Designing a nanobody against a DUF2200 protein

The target is a DUF2200 domain-containing protein from Candidatus Cryptobacteroides sp., and the sequence used here may be just one domain of it.

Target sequence: MAVNIFEMAFAKVYPCLIAKAERKGRTRDEVLLVTSWMTGYSPEQLEEMLLSDATYGQFLSGAPAMNPARLDVRGKVCGVQVETIEDPMMRDLRTLDKLVDELAKGWTIEKITGKRI

Starting nanobody: EVQLVESGGGLVEAGGSLRLSCVASGLTSSIYGMAWFRQVPGQEREFVSHINSEDGTTYYADSVKGRFTISRDNAKNAMYLQMNELKPDDTAVYYCAALKSDSAFPFDPNEYSFWGQGTQVTVSS

Structure prediction before any mutation:
């Protein structure tokens, strides 16, 4: 049975993103904040989704206001060059992974959500 | 540049136990996590368990939770899977895998850069 991340529960997948940041001393709230910046979900909406049956695919496709600035996110996460990904849903999956990776590497929220050069 | 070697597979009666080992060699300082996957012929690899190398956080597939325990011995660069209360449905080739980068998706086999050869576990009724 193939693993399809988009069909997995948001409540199962998203805590792994939080843990990635927390291993480096960042906080759950910082992960929620960069997620909110990217997707337009409020932290409260994200917390409600963690208590629901929503899939990770529904989380991404149902975002109320995807930030166009997210398309300026570049670089590698887990060996994947984010800006080269052709499928928009997979690119959004890896974009959020990259934002969390940047938190883990010590970037400030201002740098993560600011204009990229 | 990382080599993984599994051992400990075999034939066991239902309800029995086995302990799998995976020893890593080479550039082992580049490993961020290790996992067990299993595969039945004609099916895709199934996530079994993962252990993070930095903080020791563990994850288990629902089908094995409570019966299997993953652990590590950093001094030996080894990872173990203690399998208790084995069922015929646990019959598979078990693979050791290792992450080159910290991953938010430890249950996805495509995240893993290094793989062992596999060890057969057969559970008879």
């Amino acid at each position: 049975m193939a693993v399809n991340i988009f069909e997995m529960a948001f409540a199962k997948v998203y805590p792994c993103l939080i843990a990635k940041a927390e291993r480096k001393g960042r906080t759950r709230d910082e992960v929620l904040l960069v997620t909110s910046w990217m997707t337009g979900y409020s932290p409260e909406q994200l917390e409600e989704m963690l208590l629901s049956d929503a899939t990770y695919g529904q989380f991404l496709s149902g975002a109320p206001a995807m930030n166009p600035a997210r398309l300026d996110v570049r670089g590698k996460v887990c060996g994947v060059q984010v800006e080269t990904i052709e499928d928009p849903m997979m690119r959004d999956l890896r974009t959020l992974d990259k934002l969390v990776d940047e938190l883990a590497k010590g970037w400030t929220i201002e740098k993560i959500t600011g204009k990229r050069i | 540049e990382v080599q993984l070697v599994e051992s400990g597979g075999g034939l066991v009666e239902a309800g029995g136990s086995l302990r799998l080992s995976c020893v890593a060699s080479g550039l082992t300082s580049s490993i961020y996590g290790m996992a067990w996957f299993r595969q039945v012929p004609g099916q895709e690899r199934e996530f079994v368990s993962h252990i993070n190398s930095e903080d020791g956080t563990t994850y288990y597939a629902d089908s094995v939770k409570g019966r299997f325990t993953i652990s590590r011995d950093n001094a030996k660069n080894a990872m173990y899977l203690q399998m208790n209360e084995l069922k015929p449905d646990d019959t598979a080739v078990y693979y050791c895998a290792a992450l080159k980068s910290d991953s938010a998706f430890p249950f996805d086999p495509n995240e893993y850069s290094f793989w062992g050869q596999g060890t057969q576990v057969t559970v008879s009724s």

The site is mostly helical. It includes hydrophobic target residues such as Ile5, Val13 and Leu93, charged ones such as Arg23, Lys24 and Arg94, and loop residues at the N terminus and around Cys78. The nanobody meets it mainly through CDR2 and CDR3. Residues are numbered sequentially along each chain, without an antibody numbering scheme.

All structures and outcomes here come from computer predictions, and none is measured. Each trial makes one replacement in the best design so far and is compared with that design.

Trial 1. F105I, in CDR3, scores far below the starting design. The binder's Phe105 rests against the target's Ile5, Val13, Leu93, Arg94 and Asp97. With isoleucine there is no reliable pose, so no new contacts can be read. Hydrophobicity alone seems insufficient here, perhaps because a shorter, branched side chain cannot cover the same surface as the ring.

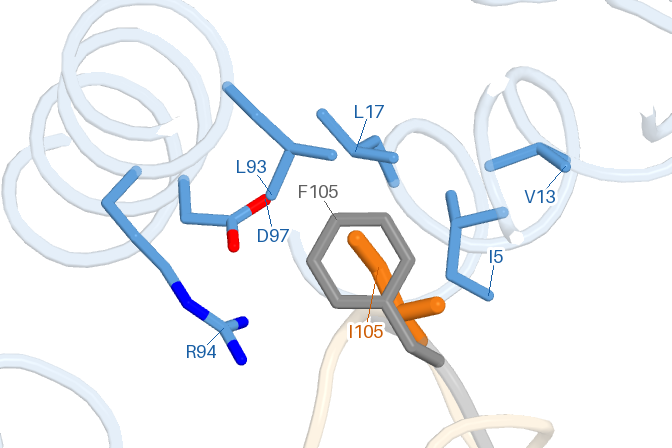
F105I, with the old side chain in gray, the new one in orange and the target's Ile5, Val13, Leu17, Leu93, Arg94 and Asp97 in blue. The close-ups each come from a single predicted structure, whose polar contacts are dashed; the text follows the consensus of the predictions, so the two can differ.

Trial 2. With E54D, in CDR2, computed binding goes down. The binder's Glu54 forms a salt bridge with the target's Lys24, whereas Asp54 makes no lasting contact. The neighboring Asp55 also loses its bridge to the target's Arg23. Aspartate keeps the charge but is one carbon shorter, so reach is the likely problem.

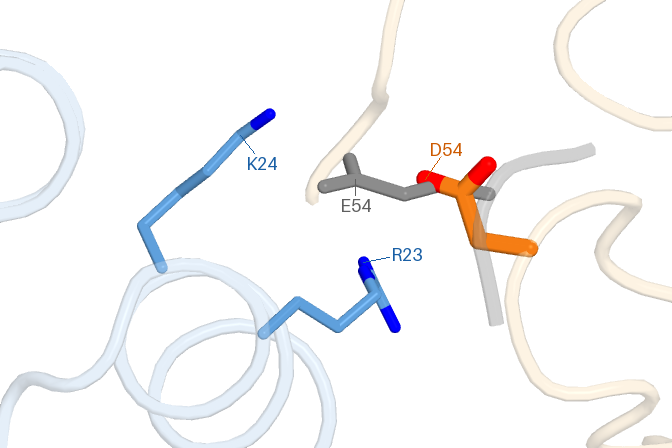
E54D beside the target's Arg23 and Lys24.

Trial 3. S101F, in CDR3, brings a predicted gain. Ser101 only grazes the target's Cys78, while phenylalanine lies against both Cys78 and Gly79. The binder's Glu54 also settles against the target's Arg23, and its Asp102 gains a backbone hydrogen bond to Lys20. The larger side chain probably uses loop surface that serine leaves uncovered. S101F is carried forward.

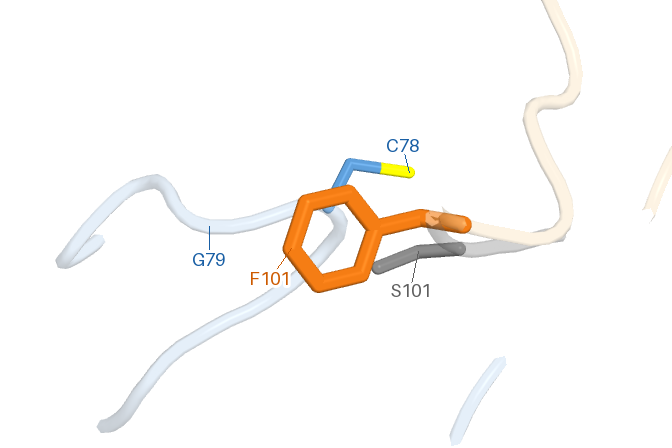
S101F beside the target's Cys78 and Gly79.

Trial 4. S53L, in CDR2, leaves computed binding about the same. Neither serine nor leucine holds a contact with the target, so the added hydrophobic bulk apparently has nothing to lean on. Ser53 stays.

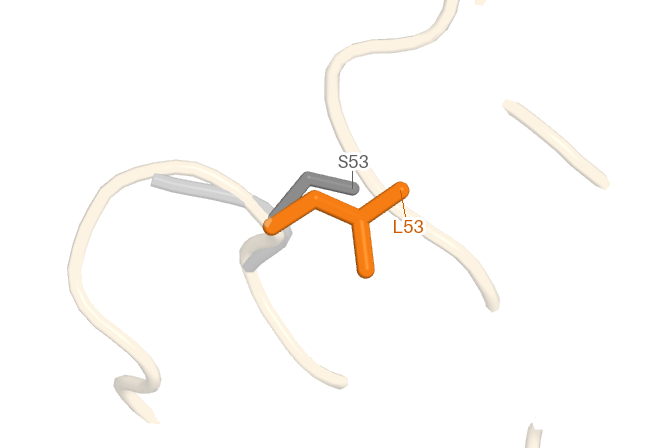
S53L, with no target residue near enough to be drawn.

Trial 5. The predicted effect of N52Y, also in CDR2, is neutral. Tyrosine lies against the target's Arg23 as asparagine does, but the binder's Asp55 loses its salt bridge to that arginine. The ring may make up for the loss, or the bridge may matter little. Asn52 is retained.

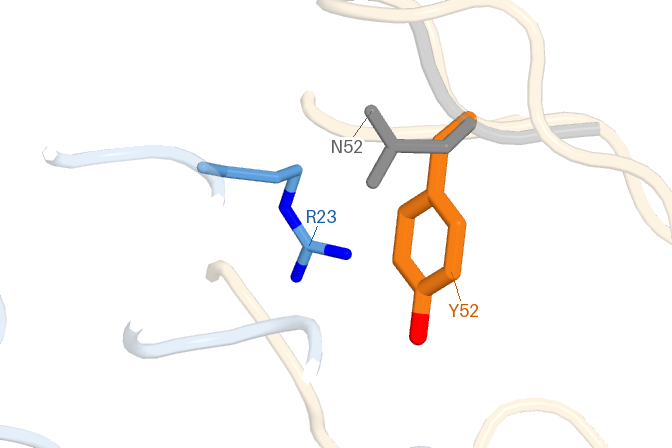
N52Y beside the target's Arg23.

Trial 6. F101Q scores about level with the best design so far. Glutamine keeps the contact with the target's Cys78 but gives up Gly79, and the binder's Asp102 loses its backbone hydrogen bond to Lys20. This suggests that covering Cys78 matters more than having an aromatic ring. With no predicted gain, Phe101 remains.

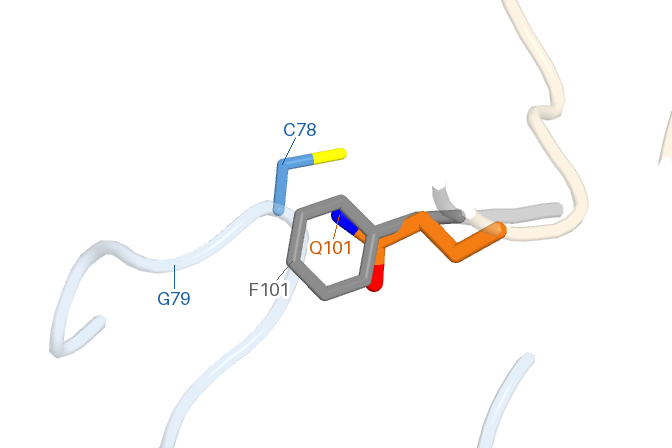
F101Q beside the target's Cys78 and Gly79.

Trial 7. With F107I, in CDR3, the modelled interface deteriorates sharply. The binder's Phe107 spans the target's Ile5, Met8 and Val13, and isoleucine keeps only Met8. A new contact between the binder's Phe105 and the target's Tyr56 does not compensate. The ring's breadth seems necessary to fill this hydrophobic patch.

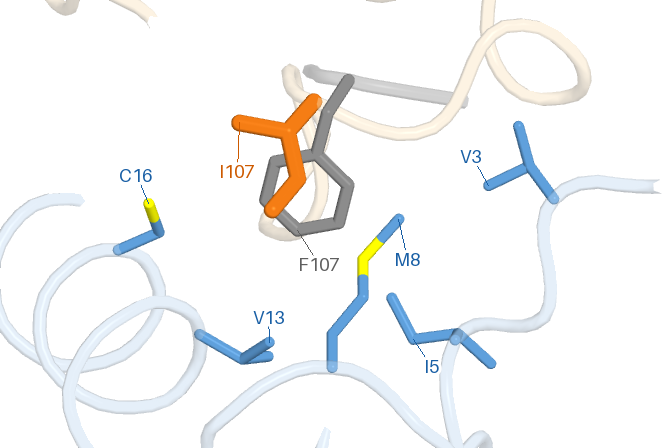
F107I among the target's Val3, Ile5, Met8, Val13 and Cys16.

Trial 8. F107V gives a large predicted loss. Valine likewise retains the target's Met8 while letting go of Ile5 and Val13, and the binder's Phe105 again meets the target's Tyr56. Being smaller than isoleucine, valine presumably leaves the same space unfilled.

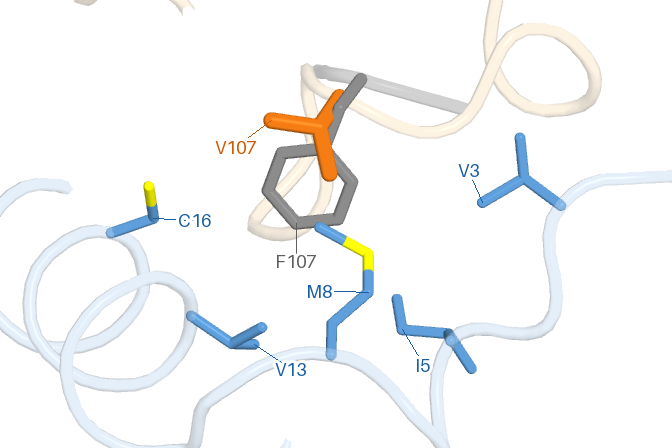
F107V among the target's Val3, Ile5, Met8, Val13 and Cys16.

Trial 9. F101K scores below the best design so far. Lysine holds neither the target's Cys78 nor Gly79, and the backbone hydrogen bond from the binder's Asp102 to Lys20 disappears. Glutamine loses that bond too without a predicted penalty, so losing Cys78 is the likelier cause. A positive charge may also sit poorly near the target's lysines and arginines.

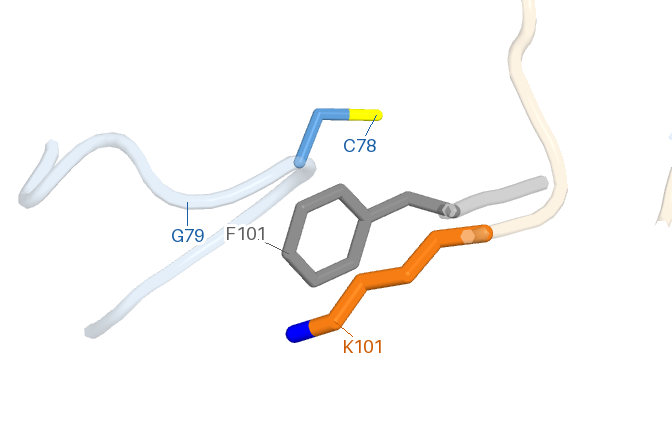
F101K beside the target's Cys78 and Gly79.

Trial 10. Computed binding goes down steeply with F107G. Glycine has no side chain to replace the ring and only brushes the target's Met8. The binder's Phe105 leaves Arg94 and Asp97 and picks up Tyr56, while its Asp108 moves against Ile5. These shifts suggest that Phe107 helps position the loop as well as covering the patch.

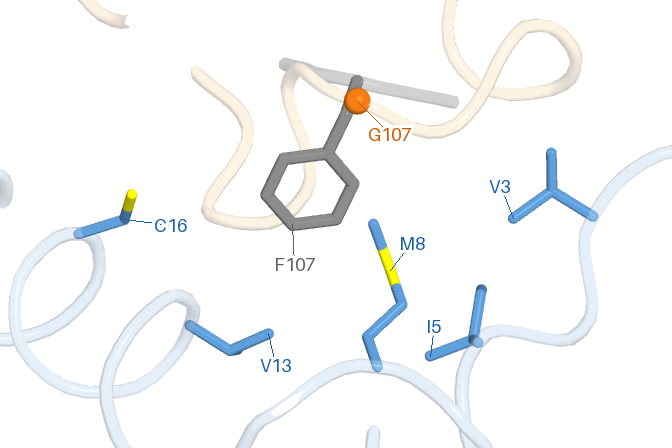
F107G among the target's Val3, Ile5, Met8, Val13 and Cys16.

Trial 11. The predicted effect of E111W, in CDR3, is strongly negative. The binder's Glu111 forms a salt bridge with the target's Arg94, and with tryptophan the model finds no dependable arrangement. The lost charge, the added bulk or both could be responsible.

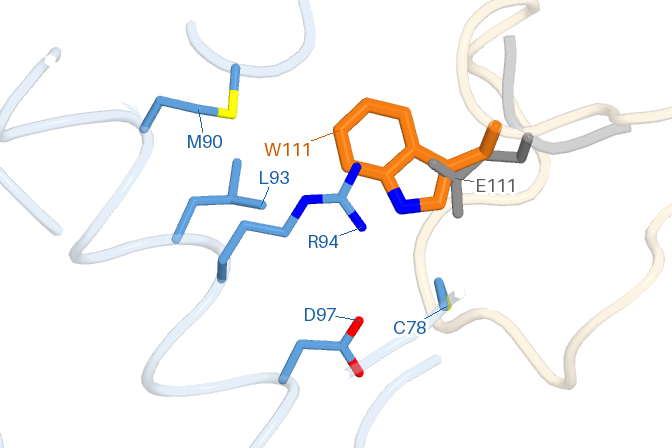
E111W near the target's Cys78, Met90, Leu93, Arg94 and Asp97.

Trial 12. S103P, in CDR3, scores far below the best design so far. Serine lightly touches the target's Arg23 and Cys78, and proline does much the same while also brushing Lys20. The larger changes lie elsewhere. In CDR3, Asp102, Ala104 and Phe105 gain contacts with the target's Lys20, Asp97 and Leu17, respectively. In CDR2, Glu54 and Asp55 lose their hold on the target's Arg23, and Tyr59 leaves Cys16. Proline restricts the backbone, and may reshape CDR3 in a way that displaces CDR2.

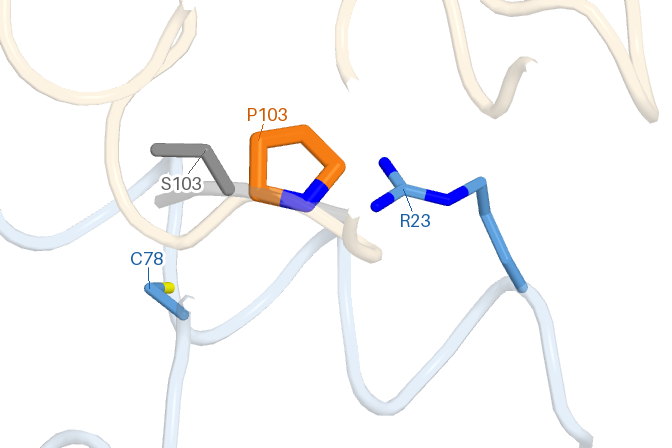
S103P beside the target's Arg23 and Cys78.

Trial 13. With D108L, in CDR3, the modelled interface improves. Asp108 makes only glancing contact with the target's Val3 and Ile5, while leucine nestles against both, although the binder's Pro109 loses Val3. A nonpolar side chain plausibly suits these neighbors better than a carboxylate, which prefers to stay in water. D108L joins S101F in the best design so far.

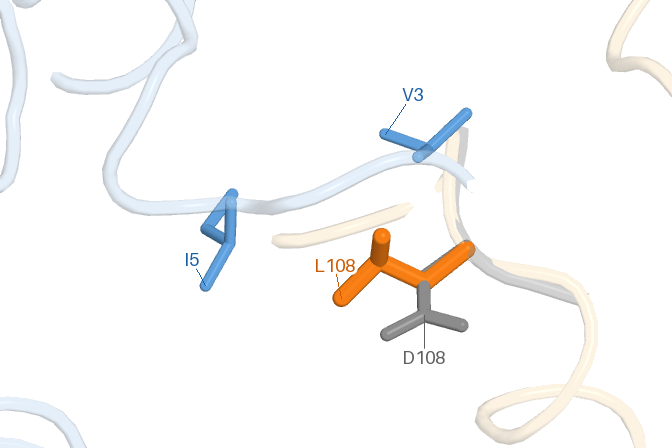
D108L beside the target's Val3 and Ile5.

Trial 14. F105N produces a large predicted loss. Asparagine makes a hydrogen bond to the target's Asp97 but gives up the ring's packing, including that with Ile5, Val13 and Leu93. The binder's Leu108 also loses the target's Val3, while its framework Gln43 gains a hydrogen bond to the backbone of Met1. The new polar bonds seem a poor trade for broad nonpolar contact, which fits the isoleucine result in pointing to the ring's size and shape.

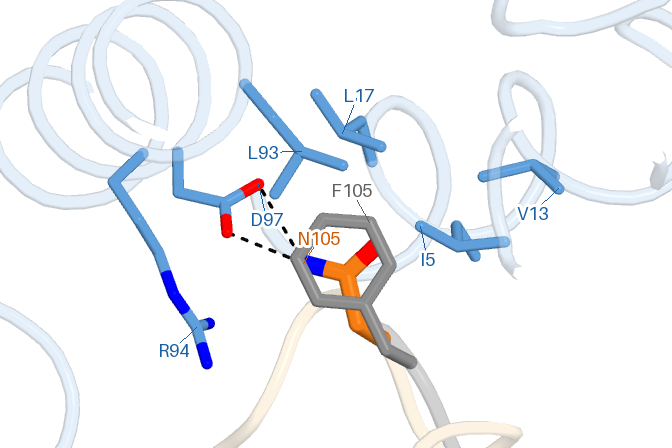
F105N among the target's Ile5, Val13, Leu17, Leu93, Arg94 and Asp97.

Trial 15. Computed binding goes up with T57R, in CDR2. Thr57 has no stable contact with the target, whereas arginine reaches across to lie on Ala19 and form a salt bridge with Glu22. It also comes close to the target's positively charged Arg23, but the new contacts appear to outweigh any repulsion. T57R is kept.

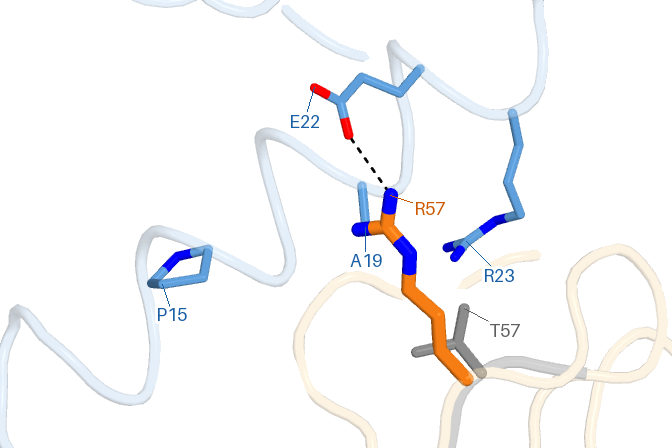
T57R near the target's Pro15, Ala19, Glu22 and Arg23.

The best design overall combines S101F, D108L and T57R. It scores far above the starting nanobody, and its interface is predicted with confidence.

Final nanobody: EVQLVESGGGLVEAGGSLRLSCVASGLTSSIYGMAWFRQVPGQEREFVSHINSEDGRTYYADSVKGRFTISRDNAKNAMYLQMNELKPDDTAVYYCAALKFDSAFPFLPNEYSFWGQGTQVTVSS

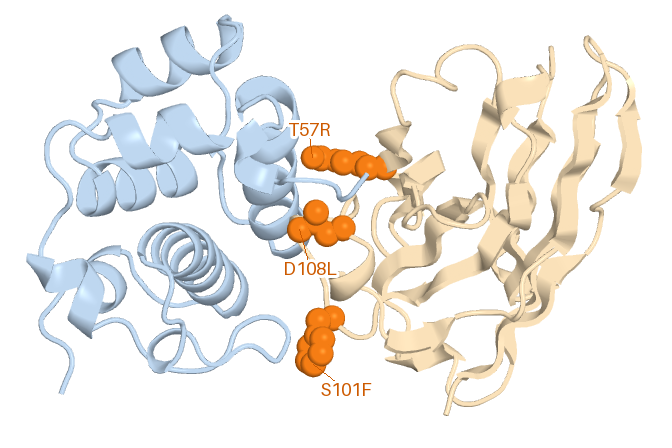
The final complex, with the target in pale blue, the binder in pale orange and the side chains that differ from the start as orange spheres.

So what does this target want from a binder? The predictions favor a hydrophobic center in CDR3, with phenylalanine at 105 and 107 covering the target's Ile5, Met8, Val13 and Leu93, and leucine at 108 extending that cover to Val3. Position 101 does best with an uncharged side chain that reaches the target's Cys78, either phenylalanine or glutamine.

Around that center, they favor long side chains of complementary charge: the binder's Glu54 for the target's Lys24, Glu111 for Arg94, and Arg57 for Glu22. The binder's positions 52 and 53 tolerate the larger residues tried but gain nothing from them. The predictions argue against smaller side chains at 105 or 107, aspartate at 54, lysine at 101, proline at 103 and tryptophan at 111. Every predicted gain comes from giving a position with little or no target contact a side chain that reaches a suitable neighbor.